Target, S-protein homolog from Euphorbiaceae (the sequence may be one domain of it): MVPTTKVHSSPSLLLLLILLLAIYHHRHHPVLARRPVETENEDGFCFKFRVHVINGLSSNANPLFLRCWSLDDDLGEHHLYIGGDFNFKFGLKVFGRTLFTCFFEWDNKNQHVDVFRDNVEANLCCDTQTCFWRAQDEGIFFSVDSQTWDKKFNWTSSVV
Starting binder, a 65-residue minibinder and the first parent sequence: DDELDDLLAELRRLIREDGGNSELAQRFLRYLERAGRRGDRELARRAIRRFKRYYREQAEERRRR

The two are predicted to dock like this:
């Protein structure tokens, strides 16, 4: 049993405790044990994300045309059939603002959507680190978990 | 926590010296203030190390462009 908890530490006792802690840490550091890959958001600060853009239309008669870009990058043009999922990963910019925009078009309907803004979707999608957008016949829907969807935009007509 | 306050000051100086007041940096400073109020010192230290590494990566990438 430890003597008294209020003993004024002598240098020898303190040194012994330090050495025991060092030995304990040394013996409990298995050299050959594989550690799991450390997750990027273990500290709860989210700054890396993935955005999905999904064709949830009811028919392939008019596949979804998609073009996405940021201030720095053109993510290109994509033609998606039902269930098609264009997605991309990125980190928030240290220098400047993070903004991704997509143009959606099908069957003489279109819309421009800011699919990620560093002061909006970065906050909404923080827990999952993932944002989902889905084109549907009724409009364009948003989700943080692909389970609950919220309509954010109506379609506009393409100019004839 | 005085040590956390010192780390915050160093981080603010680093961000300022690169001439930017980024949204990401502001978000991180707010995160650290919240962590400080909760007393989550070890979590805050890990976050600072991860962010400084990322910051340096972004600064290096910017310089090569």

Structures and effects alike were computed with a prediction model, and no experiment has confirmed any of them.

## Mutant 1: D18E, A47E

Two substitutions were made together. D18, in a loop of the binder, only grazed the target's F95. A47, on helix 3, packed against the target's D43.

Mutant 1, binder against the target: a predicted improvement on the parent sequence. Both substitutions were carried forward.

E18 still only grazed F95. E47 packed on G44 and hydrogen-bonded to the backbone of F45, while the whole pose shifted and binder F51 came to rest on F47. A likely contributor is that glutamate can form a hydrogen bond where alanine's side chain cannot, but the pair was not separated here.

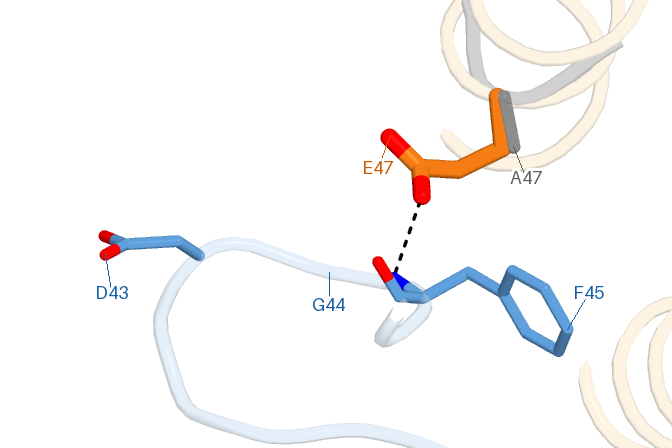
A47E near target residues D43, G44 and F45, with the old side chain in gray, the new one in orange and the target in blue; the old binder is laid onto the new pose. Here and below, any dashes link polar atoms that lie close in one sampled model; only those that persist from model to model count as bonds in the text.

## Mutant 2: L43R

L43 sits at the start of helix 3. In the parent sequence it had no steady contact with the target, although the acidic residues E42 and D43 lay nearby.

L43R was predicted to destabilize the complex, so the parent sequence stayed as it was.

R43 did gain a hydrogen bond to the backbone of E42, and binder R27 picked up contacts with C46 and L92. In exchange, F51 lost its packing on F47 and Q58 its hydrogen bond to the backbone of V94. The new polar contact probably did not make up for those losses.

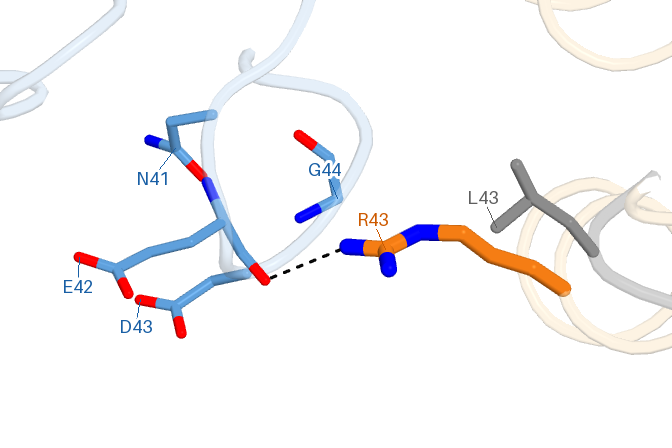
L43R near target residues N41, E42, D43 and G44.

## Mutant 3: R37V

R37 lies at the end of helix 2 and made no steady contact with the target. The substitution exchanged a long, charged side chain for a small hydrophobic one.

Predicted binding change for R37V: a decrease. The parent sequence was kept.

V37 touched nothing on the target either. The pose shifted, and binder R50 formed a salt bridge with E42, which would ordinarily seem favorable. The contacts therefore do not explain the result.

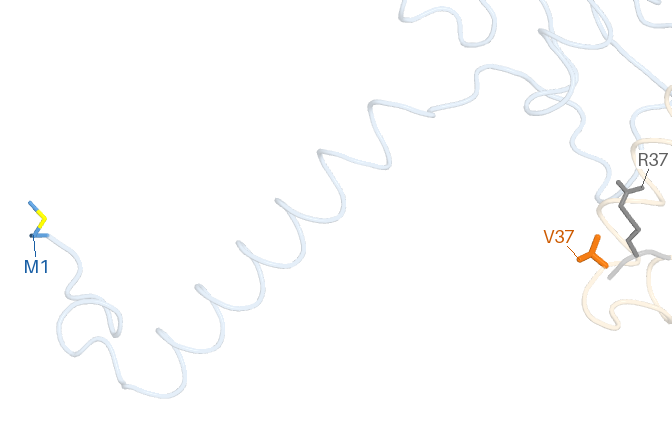
R37V, with target residue M1 drawn.

## Mutant 4: E47S

This substitution returned to helix 3, where E47 packed on G44 and hydrogen-bonded to the backbone of F45. Serine is also polar, but shorter and uncharged.

One would expect the E47S variant, compared with the parent sequence, to bind the target more weakly. E47 was retained.

S47 came only marginally close to D43, and its link to F45 was gone. With a shift in pose, R50 also lost its hydrogen bond to the F45 backbone, while Y31 and L43 gained contacts with D43. Serine was probably too short to replace what glutamate did here.

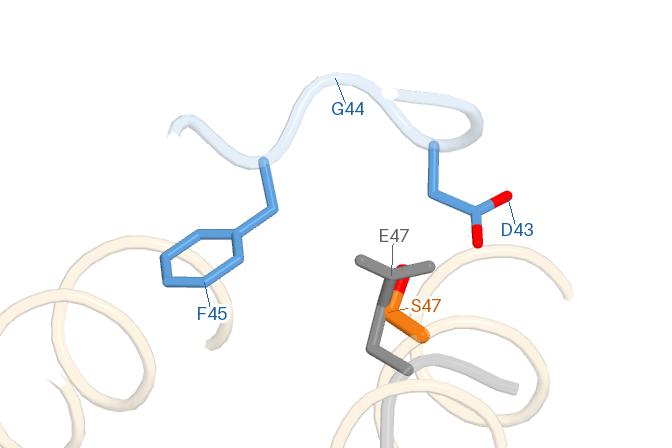
E47S near target residues D43, G44 and F45.

## Mutant 5: F28V, F51Y

Two aromatic residues were changed at once. F28, on helix 2, packed on the target's F45; F51, on helix 3, packed on F47.

For this binder, the pair was predicted to hinder binding by a wide margin, and neither substitution was kept.

V28 still packed on F45, but Y51 left F47 and only brushed V94. S22 lost its hydrogen bond to the V94 backbone. The smaller valine and the more polar tyrosine may both have weakened a hydrophobic contact, though their shares cannot be told apart.

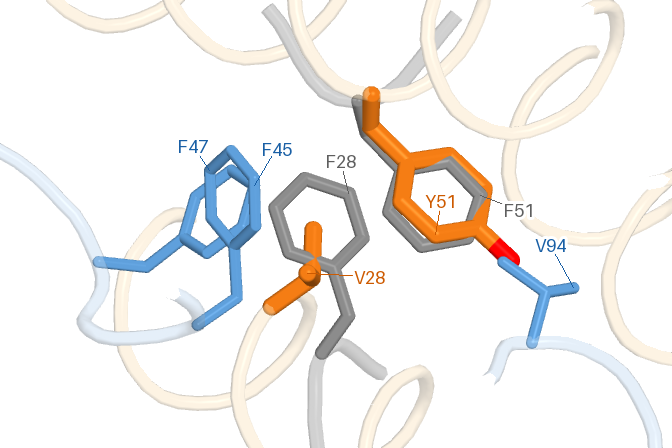
F28V and F51Y near target residues F45, F47 and V94.

## Mutant 6: A35V, E47A

A35, on helix 2, had no steady contact with the target. E47 packed on G44 and held its hydrogen bond to the backbone of F45; alanine put back the residue of the starting binder.

Mutant 6, binder against the target: a predicted regression from the parent sequence, which remained in place.

V35 made no target contact. A47 packed on D43 again, without the hydrogen bond, and the pose shifted so that F51 packed on F45. Loss of the polar contact at position 47 is a plausible cause, but this mutant alone could not separate it from A35V.

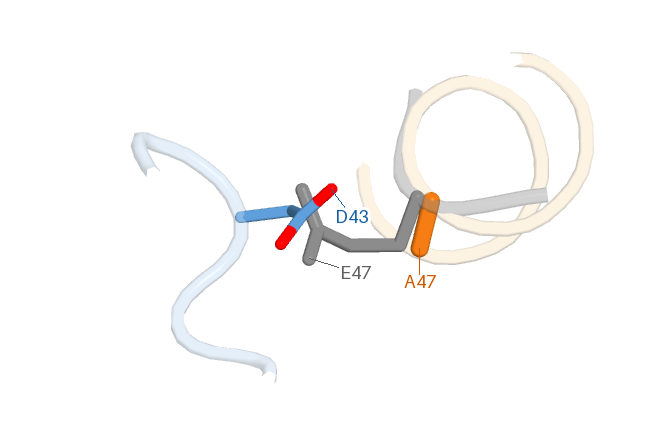
E47A near target residue D43, with the old binder laid onto the new pose.

## Mutant 7: E18W, F28V

E18, in the loop before helix 2, only grazed F95. F28 packed on F45. The first substitution put a large aromatic at the edge of the interface, and the second trimmed an aromatic within it.

The double substitution was predicted to destabilize the complex strongly. The parent sequence was unchanged.

W18 did no more than graze F95, so its added bulk found no new partner. V28 packed on both F45 and F47, yet E23 lost its contact with D118 and L24 its contact with K93. Valine offers less surface than phenylalanine, which may have mattered more than the number of residues it touched.

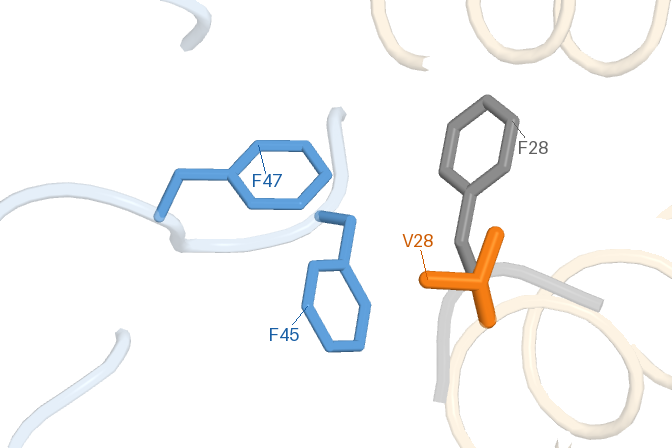
F28V near target residues F45 and F47.

## Mutant 8: L24V, F51Y

L24, on helix 2, packed on F45, L92, K93 and V94, a largely hydrophobic stretch of the target. F51 packed on F47. Both substitutions were conservative on paper.

Predicted binding change for L24V with F51Y: a large decrease. Neither was carried forward.

The model did not settle on a reliable placement for this complex, so no new contacts can be described. Valine's smaller side chain may have filled the hydrophobic site less well, but F51Y was present too.

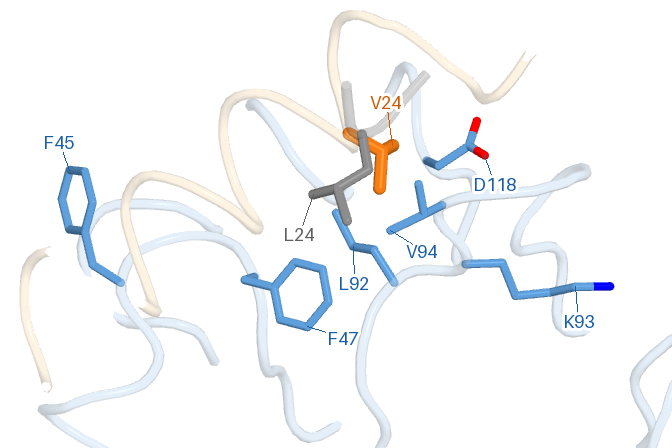
L24V near target residues F45, F47, L92, K93, V94 and D118.

## Mutant 9: R34I

R34, on helix 2, hydrogen-bonded to the target's T39. Isoleucine removed both its charge and its hydrogen-bonding ability.

One would expect the R34I variant to bind the target more weakly than the parent sequence, which was kept.

I34 made no steady contact with the target. E23 also lost its packing on D118, and L24 its packing on K93. A hydrophobic side chain was probably a poor substitute beside the polar T39.

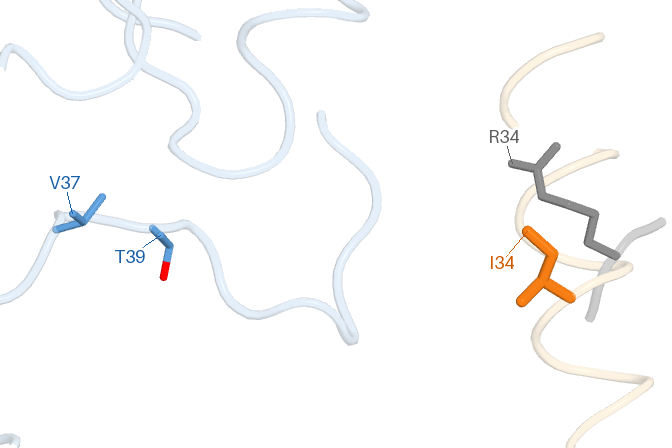
R34I near target residues V37 and T39.

## Mutant 10: R37L, Y54F

R37 again had no steady target contact. Y54, in the middle of helix 3, packed on F47, G91 and V94 and hydrogen-bonded to the backbone of L92. Phenylalanine keeps the ring but lacks the hydroxyl.

For this binder, the pair was predicted to hinder binding. Both original residues stayed.

L37 only skimmed H25. F54 kept its packing and added L92, but the hydrogen bond was gone; the pose also shifted, setting E23 near the like-charged D118. Losing the hydroxyl probably cost something, although R37L may share the blame.

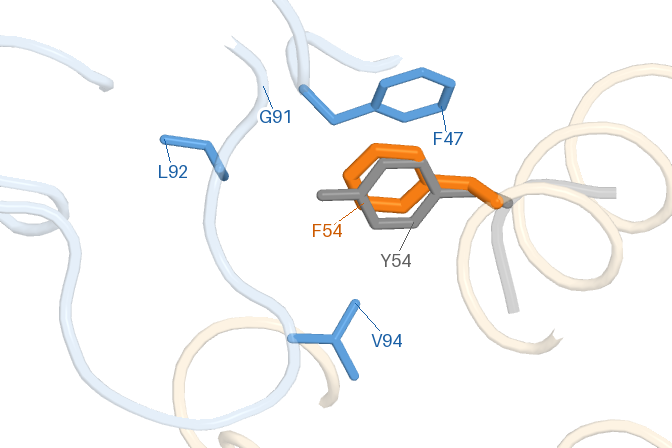
Y54F near target residues F47, G91, L92 and V94, with the old binder laid onto the new pose.

## Mutant 11: E23Q

E23, at the start of helix 2, packed on R97 and D118, one target residue of opposite charge and one of like charge. Glutamine is close in size but neutral.

Mutant 11, binder against the target: a predicted regression from the parent sequence. E23 was retained.

Q23 had only light contact with R97, D118 and N119. S22 lost its hydrogen bond to the V94 backbone, and L24 its contact with K93. Weaker attraction to R97 is a reasonable explanation.

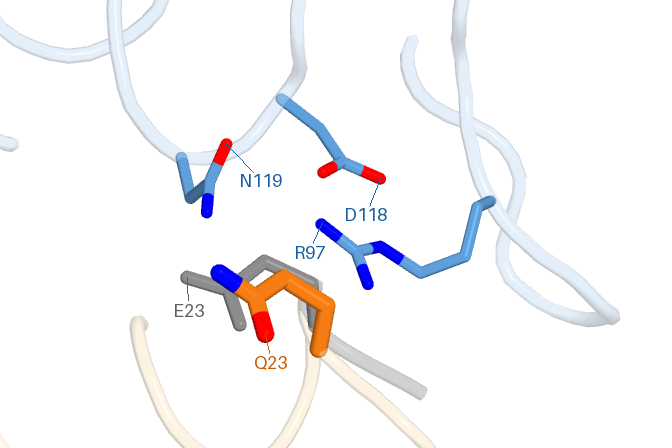
E23Q near target residues R97, D118 and N119.

## Mutant 12: R34N

Position 34 was revisited with a shorter, polar residue. R34 still hydrogen-bonded to T39 in the parent sequence.

R34N was predicted to leave the complex about as stable as before. With no clear gain, it was not carried forward.

N34 made no steady target contact, and L24 lost its packing on K93. The T39 bond was missing here just as in R34I, so that loss alone does not account for the isoleucine result. Asparagine's polarity may have made it easier to tolerate.

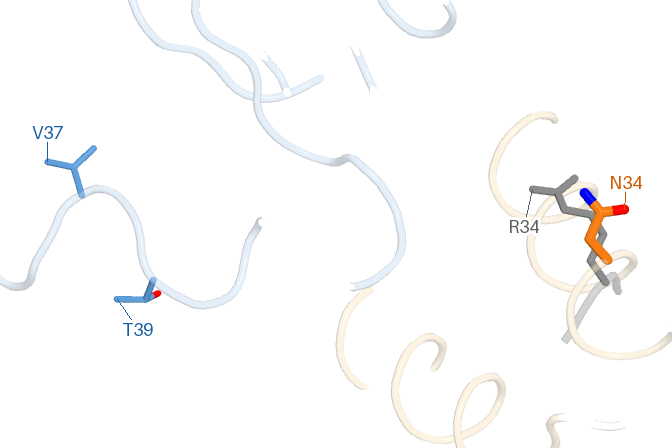
R34N near target residues V37 and T39.

## Mutant 13: Q58F

Q58, on helix 3, packed on V94 and F95 and hydrogen-bonded to the backbone of V94. Phenylalanine offered a larger, aromatic surface without the polar group.

Predicted binding change for Q58F: a decrease. The parent sequence stood.

F58 packed on K93, V94 and F95, but the hydrogen bond disappeared. The pose shifted and A59 lost its contact with F95. Extra hydrophobic contact probably did not repay the lost polar one.

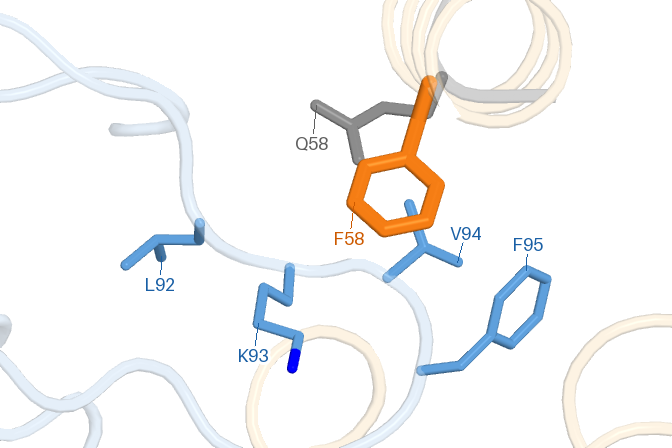
Q58F near target residues L92, K93, V94 and F95, with the old binder laid onto the new pose.

## Mutant 14: L24F

L24 packed on F45, L92, K93 and V94. This substitution enlarged the side chain and made it aromatic.

One would expect the L24F variant to bind the target about as tightly as the parent sequence. L24 was kept.

F24 held all four contacts and added F47. F28 also reached F47, and R34 formed a salt bridge with E40. The site evidently accommodated a larger hydrophobic residue, but the contacts do not show why these additions brought no predicted gain.

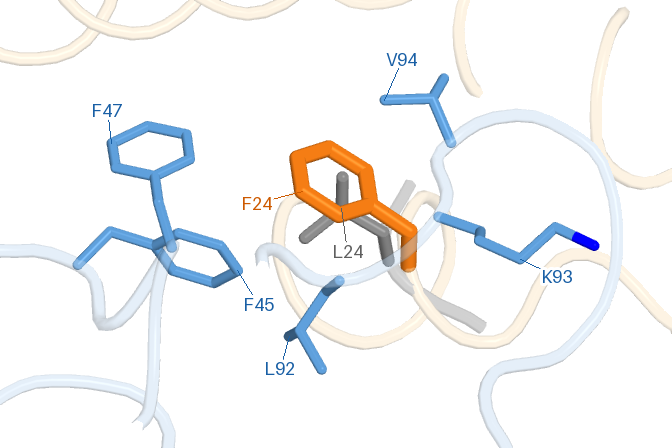
L24F near target residues F45, F47, L92, K93 and V94.

## Mutant 15: A35V

A35V, seen earlier beside E47A, was now made alone, with E47 in place. A35 had no steady target contact.

For this binder, A35V was predicted to help binding, and it joined the parent sequence.

V35 did not touch the target either. Its neighbor R34 gained a salt bridge with E40, a pairing of opposite charges that may account for part of the effect. The result also makes E47A the likelier source of the earlier loss.

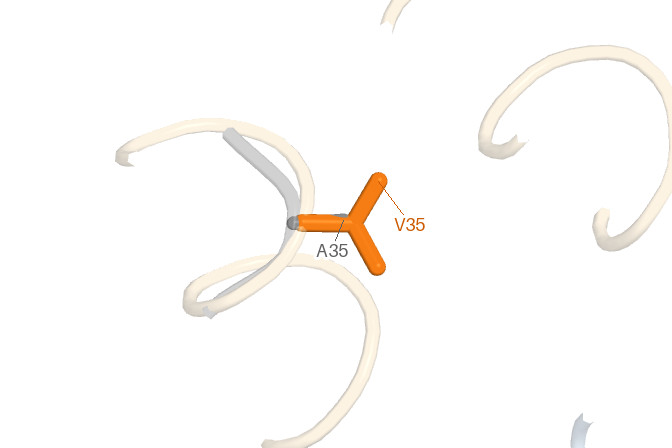
A35V, with no target residue close enough to be drawn.

## Mutant 16: Q26E, L43R

Q26, on helix 2, and L43, on helix 3, both lacked steady target contacts in the new parent sequence. One substitution added a negative charge, the other a positive one.

Mutant 16, binder against the target: a predicted regression from the parent sequence. Neither substitution was kept.

E26 made no contact, and R43 only skirted E40, N41 and G44. The pose shifted: R38 formed a salt bridge with E40, but R34 lost its own, and R27 and R46 lost hydrogen bonds to the backbones of E38 and D43. These lost polar contacts may explain the decline.

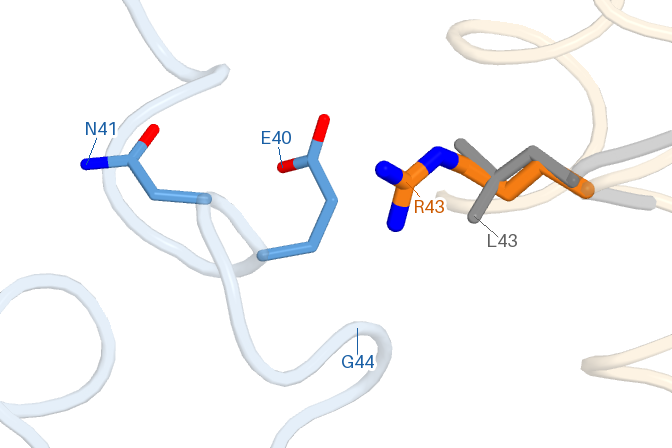
L43R near target residues E40, N41 and G44, with the old binder laid onto the new pose.

## Mutant 17: E47V, E57Y

E47 packed on G44 and hydrogen-bonded to the F45 backbone. E57, further along helix 3, had no steady target contact.

The pair was predicted to destabilize the complex severely. The parent sequence was unchanged.

V47 packed on D43 instead, and Y57 touched nothing on the target. Y31 gained contacts with D43 and G44, while E23 lost R97 and R27 lost contacts with E38 and T39. Valine's inability to form the hydrogen bond probably contributed, but the part played by E57Y is unknown.

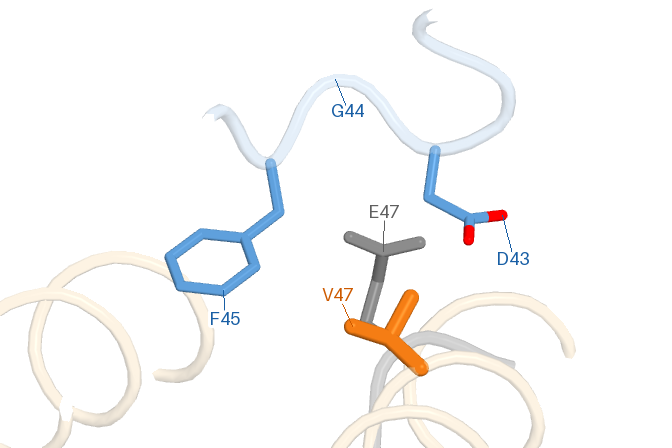
E47V near target residues D43, G44 and F45.

## Mutant 18: I15M, A25S

I15, on helix 1, and A25, on helix 2, had no steady contact with the target. The substitutions were a change of hydrophobic shape and the addition of a small polar group.

Predicted binding change for I15M with A25S: an increase. Both entered the parent sequence.

Neither new residue touched the target. S22 began to pack on V94, while E23 lost R97 and L24 lost K93. The contacts do not explain the gain or divide it between the two.

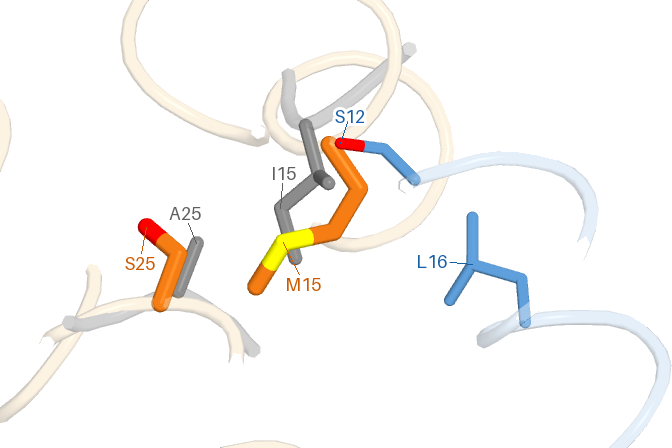
I15M and A25S near target residues S12 and L16, with the old binder laid onto the new pose.

## Mutant 19: Q26E

Q26E was now made alone on the latest parent sequence, where Q26 had no steady target contact.

One would expect the Q26E variant to bind the target much more weakly. Q26 was retained.

E26 made no steady contact either. The pose shifted: S22 lost its packing on V94, E23 its packing on D118, and R27 its hydrogen bond to the E38 backbone, despite new contacts from Y31, F51 and Q58. The added charge may have disturbed the pose indirectly.

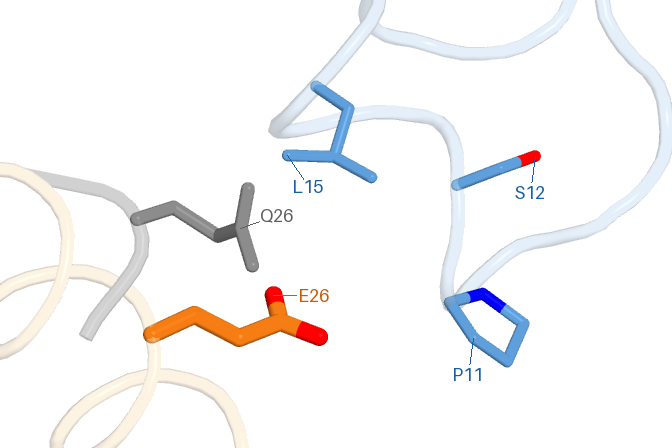
Q26E near target residues P11, S12 and L15.

## The final sequence

The overall best was mutant 18, carrying D18E, A47E, A35V, I15M and A25S. It was predicted to bind far better than the starting binder.

Final binder: DDELDDLLAELRRLMREEGGNSELSQRFLRYLERVGRRGDRELARREIRRFKRYYREQAEERRRR

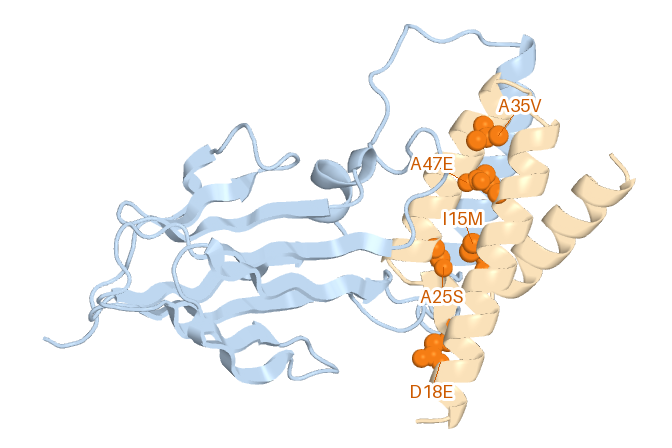
The whole final complex, target in pale blue and binder in pale orange, with side chains that differ from the start shown as orange spheres.

## What this target wants from a binder

The predictions favor a hydrophobic center with polar contacts around it. Binder L24, F28, F51, Y54 and Y55 covered the target's F45, F47, L92, V94 and F95. Position 24 accepted leucine or phenylalanine about equally; valine appeared there only alongside F51Y, in a much weaker mutant. Phenylalanine looks preferable at 28 and 51, although every test of those positions included another substitution. Tyrosine suits 54, where it combines packing with a hydrogen bond, but its replacement was also tested in a pair.

Among the polar positions, 47 gave the most consistent lesson: glutamate was favored, and serine, alanine and valine all accompanied losses, with only serine tested alone. Q58 was better than phenylalanine, and E23 better than glutamine. At 34, arginine or asparagine was preferable to isoleucine. S22, R27 and R50 made recurring polar contacts but were never varied, so their importance is inferred from the modelled structure alone.

The predictions advise against trading a hydrogen bond for hydrophobic surface at 47 or 58, and against arginine at 43 despite the acidic residues nearby. Positions without target contact also deserve care: Q26E was unfavorable, R37V was too, and A35V helped.